The starting design is a 67-residue helical minibinder, set against a bacterial nucleotidyltransferase domain-containing protein. All structures and binding effects described here come from a structure prediction model, not from laboratory measurements.

Target sequence: MTMLIQVDEHLATQEITPELLDYIVQKIVREINPQKIILFGSRARGDFRPDSDIDLFIVYDGEEPNRTVLRRLGHLLWGYPFGVDMIVNKPEQVRQNLEGRNPLYLYHIFQDGMVLYERR

Starting binder: FKEFIKRLFGPNEGYIDYLFNRLVRKFLEEFERELRRNFPELSDEEIKRIVSNVKDLLWELFDEMMQ

Predicted starting complex, target first:
């Protein structure tokens, strides 16, 4: 039904389309109800190869430990022809790293990144 | 090693987990290709089971290392 359309041979061929990204985002949203999902890395910067990974930064304000969430999402997204790699942070972690001037947060995620989802 | 990463990227184990997951995924993709190349008699299900077991083992070892 829903995500089996994503595994349809035509949609999962070799190209990461905006439709595939949205499908991945919606799977994550349904699974963990995050605050925000940000695309970062080469696909956000525009210097990607066709087989480049999808890098997602996820702001998760729920009660589960971040590693538990990461592993659950990893199982959910395993088996696609493209790699999906994720960073999961609580909102307080995001704030602390920005205040601490962590260059990953300042530049690669929040400057160069592209917001794919934000909860209202 | 943990202390070095924390100095570079702040107190954020999420980035360490991201790096580890990425390394495991890339390793397992290559490992699966090698299994198929070297053991063509294995079925697809057998290969997937082997890969899944190695993935779980690597995460168990990582969890222990990060305690």
């Amino acid at each position: 039904m829903t995500m089996l359309i994503q595994v349809d041979e035509h949609l999962a061929t070799q190209e990461i389309t905006p439709e595939l990204l949205d499908y991945i985002v919606q799977k994550i949203v349904r699974e963990i109800n995050p605050q925000k999902i940000i695309l970062f890395g080469s696909r956000a910067r525009g210097d990607f190869r066709p087989d480049s990974d999808i890098d997602l930064f996820i702001v998760y304000d729920g009660e589960e430990p971040n590693r538990t969430v990461l592993r659950r999402l990893g199982h959910l997204l395993w088996g696609y022809p493209f790699g999906v790699d994720m960073i999961v942070n609580k909102p307080e972690q995001v704030r602390q790293n920005l205040e601490g001037r962590n260059p990953l947060y300042l530049y690669h995620i929040f400057q160069d990144g592209m917001v794919l989802y934000e909860r209202r | 090693f943990k202390e070095f990463i924390k100095r570079l990227f702040g107190p954020n184990e999420g980035y360490i987990d991201y790096l580890f997951n990425r390394l495991v995924r890339k390793f397992l993709e290559e490992f699966e290709r090698e299994l198929r190349r070297n053991f063509p008699e294995l079925s697809d299900e057998e290969i997937k089971r082997i890969v899944s077991n190695v993935k779980d083992l690597l995460w168990e070892l990582f969890d222990e290392m990060m305690q």

The binder rests mainly on its second and third helices. On helix 2, Y18 lies against target F40, D85, M86 and I87 and hydrogen bonds to target D55. The binder's R22, R25 and K26 face the target's acidic D53 and D85, while binder L28 touches target W78. On helix 3, W59, F62 and D63 gather around two target arginines, R67 and R71. In a binder loop, N12 reaches target Y105.

Each design below mutates the current lead, the best binder so far.

What happens when W59F/F62Y changes two aromatic rings on helix 3?

Result: The design ranks higher and becomes the current lead. The smaller F59 keeps tryptophan's contact with target R71 but leaves target R67, which Y62 touches as phenylalanine did. Binder D63 trades its salt bridge to that arginine for simple packing. These contacts do not clearly explain the gain.

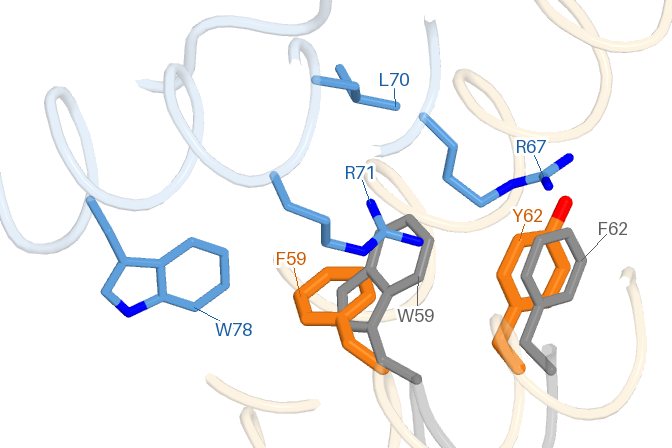
W59F/F62Y near target R67 and R71, with old side chains in gray, new ones in orange and target residues in blue. These views use one predicted model apiece and draw its polar contacts as dashes; the description keeps to bonds found in a majority of the models.

How does R22D/L28F on helix 2 fare?

Result: It ranks far lower, and the lead stands. Binder R22 lay against target D85 and binder L28 against target W78, but the mutant cannot be placed reliably. Aspartate may be repelled by the acidic patch, though the bulkier ring could also contribute.

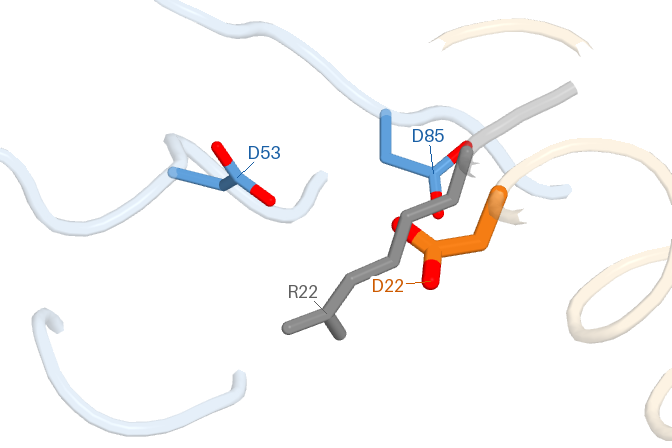
R22D beside target D53 and D85.

What if R25Y/K55V/D63Y replaces three charged residues across both helices?

Result: This is predicted to diminish binding greatly, and no convincing pose emerges. In the lead, R25 forms salt bridges with target D53 and D85, K55 touches target W78, and D63 pairs with target R71. Neutral replacements cannot make those salt bridges, a plausible reason for the drop.

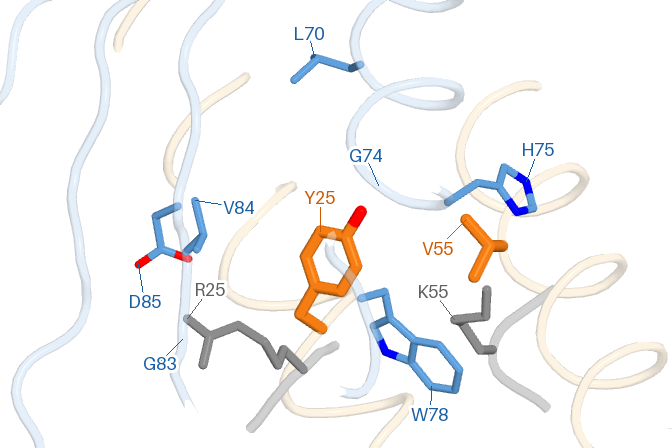
R25Y and K55V near target H75, W78 and D85.

Where does Y18F/R25S, on helix 2, rank?

Result: Far lower than the current lead, with its placement uncertain. Phenylalanine lacks the hydroxyl that binder Y18 offers target D55, and serine has neither the reach nor the charge to pair with target D53 and D85. Either loss could matter.

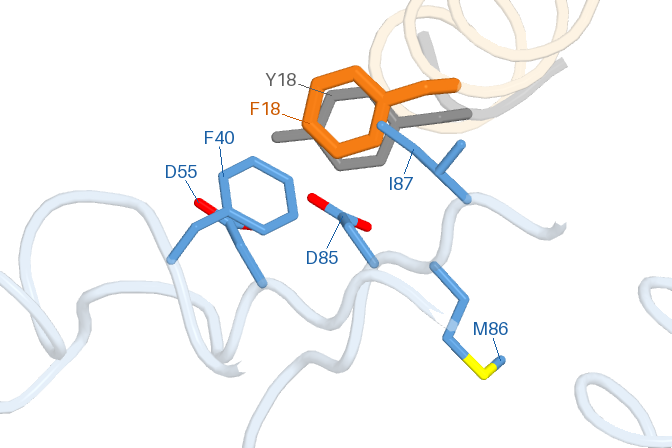
Y18F among target F40, D55, D85, M86 and I87.

And Y18F in different company, as E13L/Y18F/M66I?

Result: The design underperforms in silico. Besides that hydroxyl, it gives up the salt bridge from E13 on helix 2 to target R67, and alters M66 on helix 3, which touched the same arginine. Without a dependable pose, the new contacts are unknown.

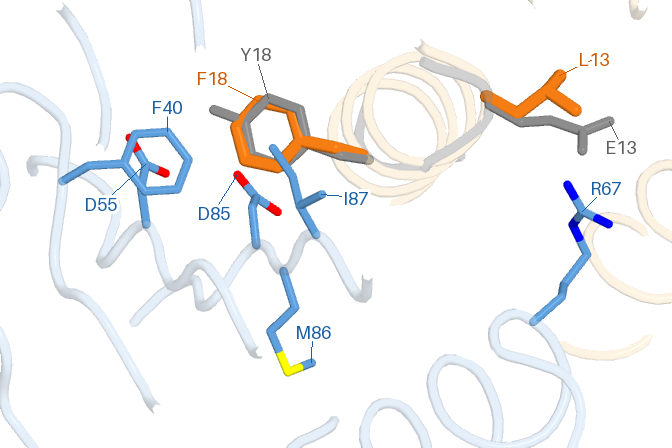
Y18F and E13L with target D55, R67 and I87.

What does Y18H/Y62M do by exchanging a tyrosine on each helix?

Result: It ranks much lower and finds no well-defined position on the target. Histidine offers a smaller, more polar ring to the target strand from D85 to I87, and methionine removes the ring beside target R67. Packing may suffer at either site.

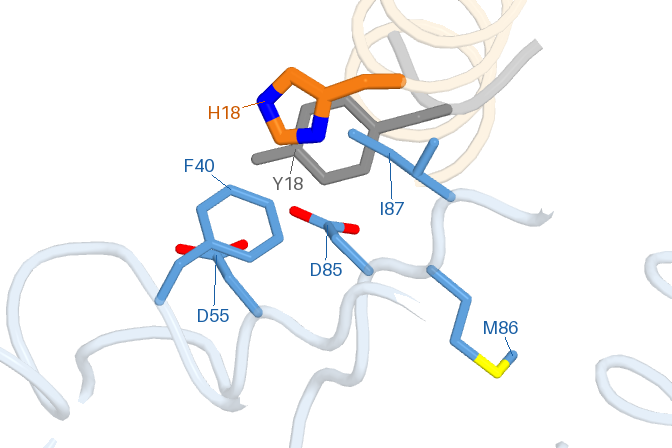
Y18H beside target F40, D55 and the D85 to I87 strand.

How about N21A/K55Y, again one mutation on each helix?

Result: The pair is predicted to boost binding greatly and becomes the current lead. Binder N21 hydrogen bonded to target R71, whereas A21 nestles against target L70. Binder position 55 leaves target W78, its new tyrosine lying along target R71, G74 and H75 and hydrogen bonding to the arginine's backbone.

The pose shifts too, bringing binder E29 onto target W78 and binder D56 onto target R71, while binder D63 loses its salt bridge there. Glycine leaves room on a helix surface, which may suit a flat ring, but neither mutation can be credited alone.

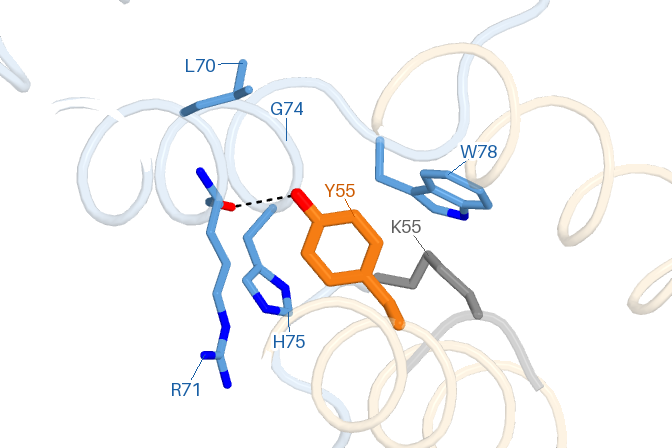
K55Y against target R71, G74 and H75.

What follows when Y55D/Y62Q puts smaller polar residues on helix 3?

Result: The design ranks far lower and has no trustworthy pose. Aspartate cannot cover the target helix as binder Y55 did, and glutamine takes the ring away from target R67. Lost aromatic packing is a reasonable explanation.

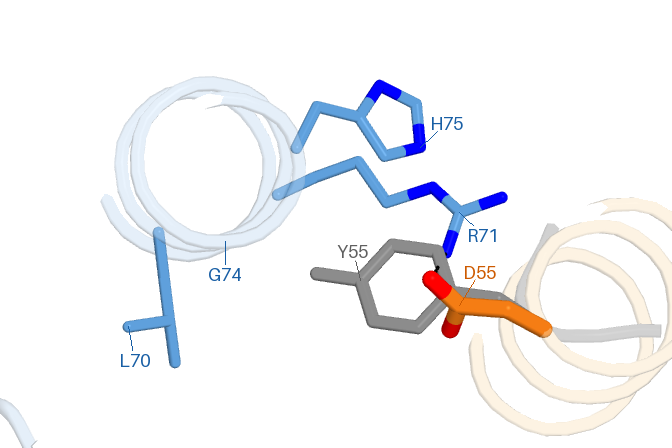
Y55D near target L70, R71, G74 and H75.

How do three conservative mutations, N12D/V51I/E60D, compare?

Result: They outperform the current lead in silico, and all are carried forward. Each position keeps its partner: loop residue 12 hydrogen bonds to target Y105, while on helix 3, residue 51 touches target W78 and residue 60 pairs with target R71. Binder D63 regains its salt bridge to that arginine as binder D56 stops packing against it. Better charge pairing or a snugger isoleucine might account for the gain.

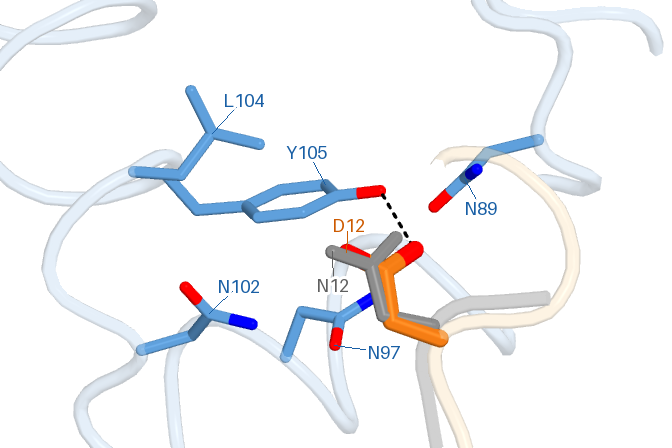
N12D near target N97, N102, L104 and Y105.

What if D12N/Y18H restores the loop asparagine and puts histidine on helix 2?

Result: It ranks lower. Binder N12 fails to hold the contact that aspartate made with target Y105. Binder H18 stays on the strand and hydrogen bonds to the backbone of target M86, but loses target F40 and D55. The new bond apparently does not offset the losses.

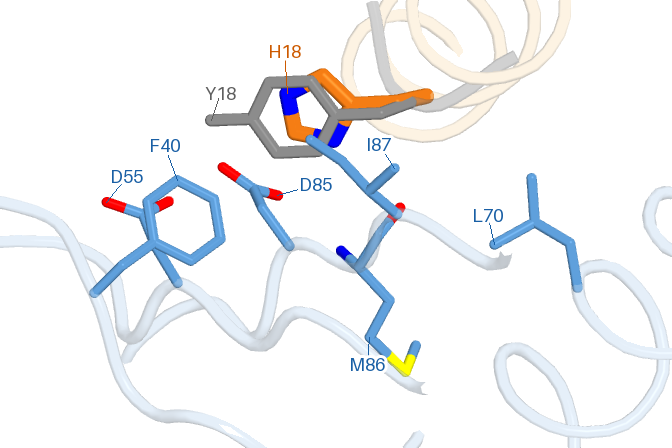
Y18H with target F40, D55, M86 and I87.

What is the effect of D12A/E13D/Y62Q?

Result: Binding is predicted to diminish sharply. Alanine drops the loop's hydrogen bond and packing with target Y105. Binder position 13, which only grazed target R67, now hydrogen bonds to target Q93, and binder Q62 still touches target R67. The released loop and the missing ring are both suspects.

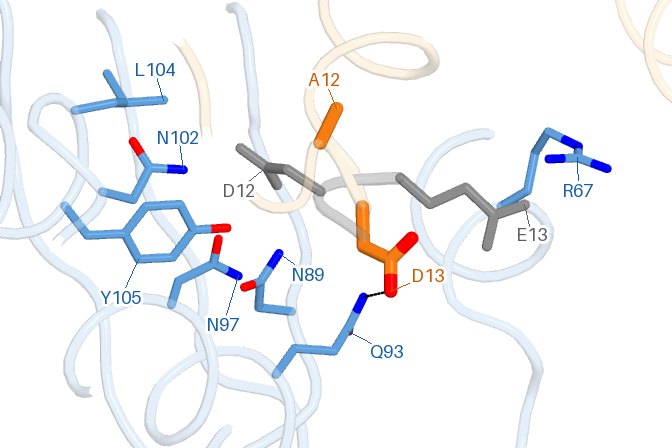
D12A and E13D near target R67, Q93 and Y105.

How does helix 2 respond to E13K/R22M/E29D?

Result: This design underperforms the current lead in silico. Binder K13 has no lasting contact, and the shorter D29 hardly reaches target W78, where glutamate packed. Binder M22 touches target D85 as arginine did, but without the positive charge that probably suits this acidic patch.

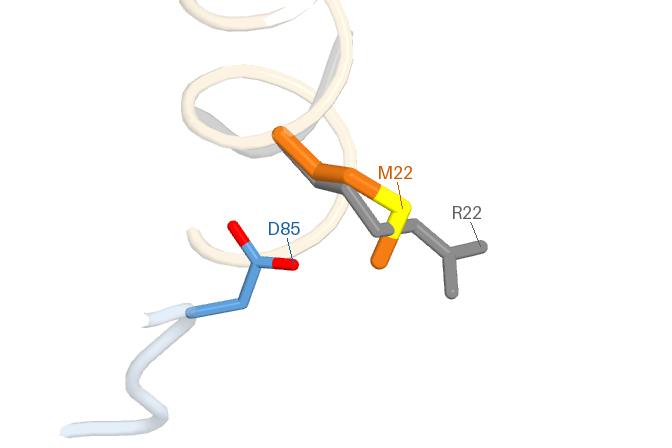
R22M beside target D85.

What about E13M/L28V on the same helix?

Result: The pair ranks lower. Methionine loses glutamate's faint contact with target R67, while binder V28 still meets target W78. Valine is shorter than leucine and less comfortable in a helix, which may matter, but the contacts reveal little.

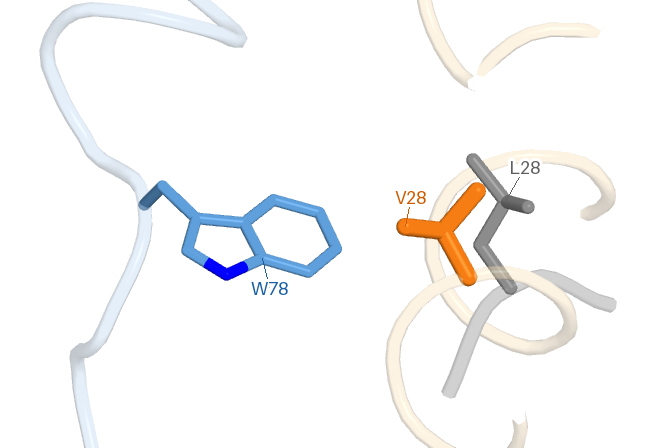
L28V next to target W78.

How does that methionine fare in the combination E13M/Y18L?

Result: The design underperforms by a wide margin in silico. Binder M13 again finds no partner. Leucine keeps to the target strand but loses target F40 and the hydrogen bond to target D55. Nearby, binder K26 loses its salt bridge to target D53, though binder R22 gains one to target D85. The steeper fall suggests that position 18 prefers an aromatic ring.

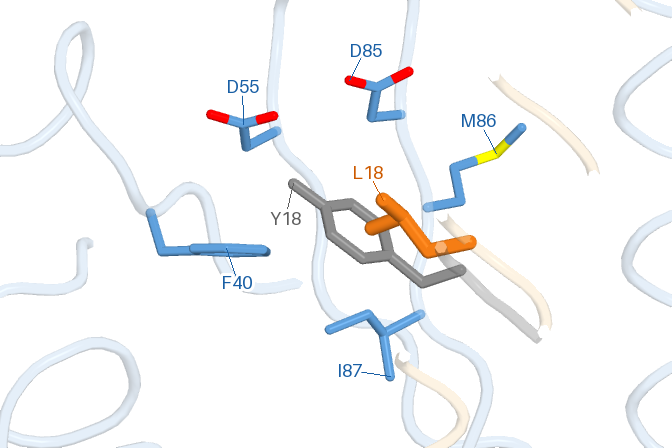
Y18L among target F40, D55, D85, M86 and I87.

What comes of R25N/D63E, which changes a salt-bridging residue on each helix?

Result: It is predicted to diminish binding. Binder N25 still touches target W78 but loses target G83 and the salt bridges to target D53 and D85. Binder E63 stays paired with target R71 but merely rests against target R67, where aspartate made a salt bridge. Poorer charge pairing is the likely cost.

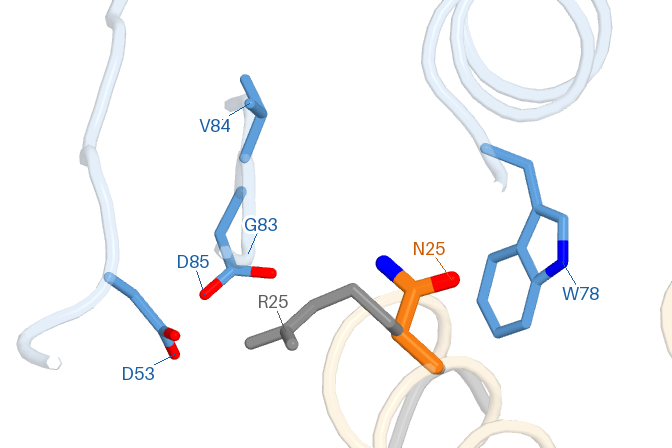
R25N near target D53, W78, G83 and D85.

What if Y18F/F59Y removes a hydroxyl from helix 2 and adds one to helix 3?

Result: The design ranks about the same, so the current lead stays. Both rings keep their packing partners, although binder F18 cannot hydrogen bond to target D55. Unless the mutations offset each other, the six-membered ring at position 18 seems to matter more than its hydroxyl.

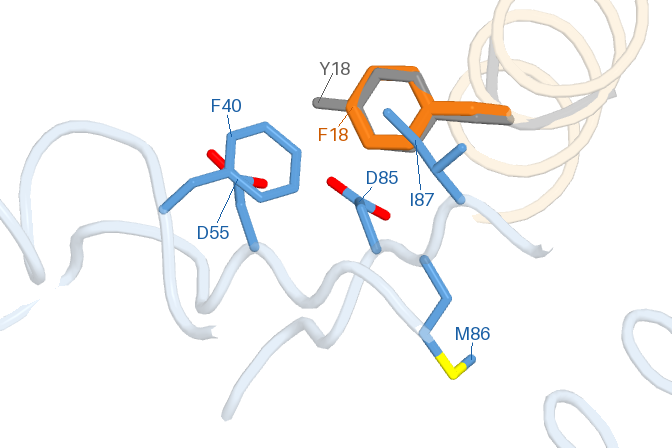
Y18F facing target F40, D55 and the D85 to I87 strand.

Where does E34A/Y62F land?

Result: It ranks higher and takes over as the current lead. Position 34 on helix 2 has no stable target contact before or after, and the restored F62 lies against target R67 as tyrosine did. Binder Y18 slips away from target F40. Alanine may favor the helix, but the contacts leave the gain unexplained.

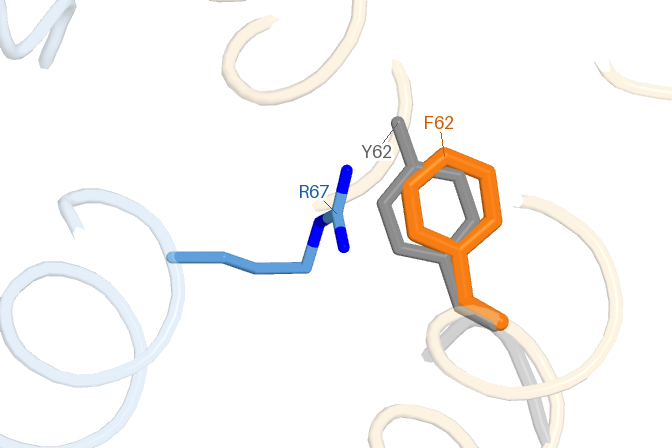
Y62F beside target R67.

What happens with R22E/M66A, an acid on helix 2 and a shorter side chain on helix 3?

Result: The design ranks far lower. Binder E22 still touches target D85, but now holds a negative charge close to both that residue and target D53. Alanine only brushes target R67, where methionine packed, and binder D12 stops packing against target Y105. Repulsion is a likely contributor, consistent with the earlier design containing R22D.

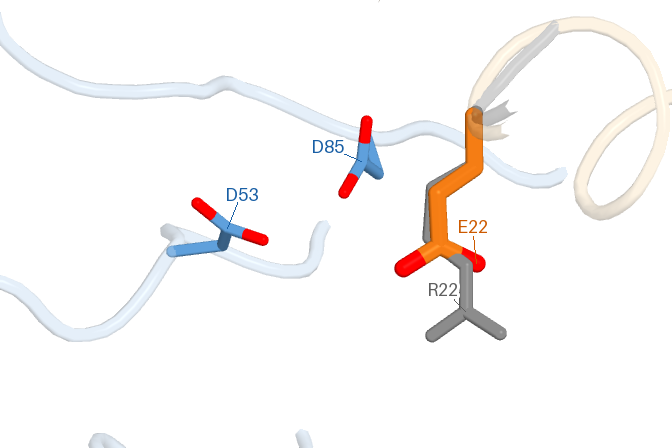
R22E near target D53 and D85.

How does E32G/F59I compare with the current lead?

Result: It underperforms in silico. Glycine removes a hydrogen bond from helix 2 to target W78, and binder E29 loses that tryptophan too. Isoleucine keeps target R71 but, unlike binder F59, misses target R67. These losses, or glycine's tendency to loosen helices, could explain the decline.

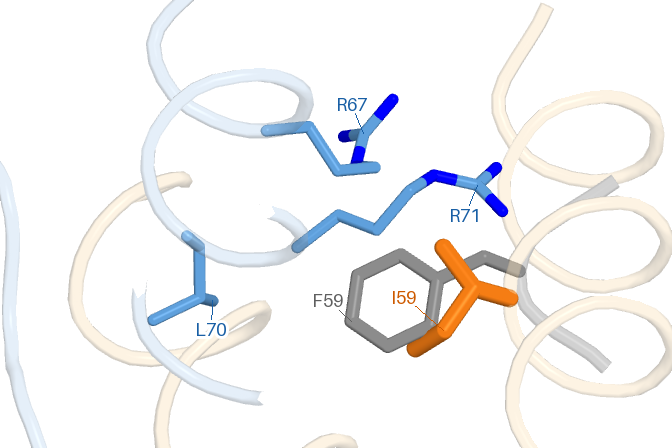
F59I with target R67, L70 and R71.

The best design overall is the lead that emerged with E34A/Y62F. It carries N12D/N21A/E34A/V51I/K55Y/W59F/E60D, with position 62 back at its original phenylalanine. It ranks far higher than the start, and its interface is predicted with confidence.

Final binder: FKEFIKRLFGPDEGYIDYLFARLVRKFLEEFERALRRNFPELSDEEIKRIISNVYDLLFDLFDEMMQ

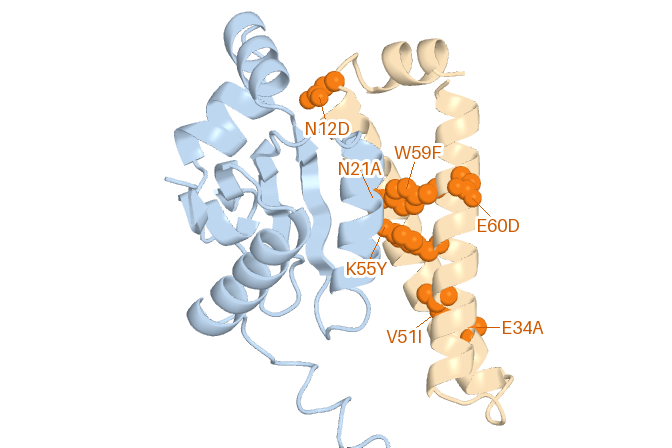
The final complex, with the target in pale blue, the binder in pale orange and side chains that differ from the start as orange spheres.

Because the mutations came in groups, the preferences of single positions are inferences. On helix 2, the predictions favor tyrosine or phenylalanine at 18, against the target strand from D85 to I87, and positive side chains at 22, 25 and 26, facing target D53 and D85. Around target W78 they favor binder L28, E29, E32 and I51, and in the loop an aspartate at 12 to hold target Y105.

Along the target helix, the largest predicted gain pairs a small alanine at binder position 21 with tyrosine at 55. Target R67 and R71 appear best served by a mix of binder rings and acids: phenylalanine or tyrosine at 59, preferably phenylalanine at 62, and aspartates at 17, 56, 60 and 63, with M66 packing alongside.

The predictions disfavor designs that put an acid at binder position 22, remove the arginine at 25, use histidine or leucine at 18, or strip the rings from 55, 59 or 62. They favor a binder that meets each charged patch with the opposite charge and sets aromatic packing beside it.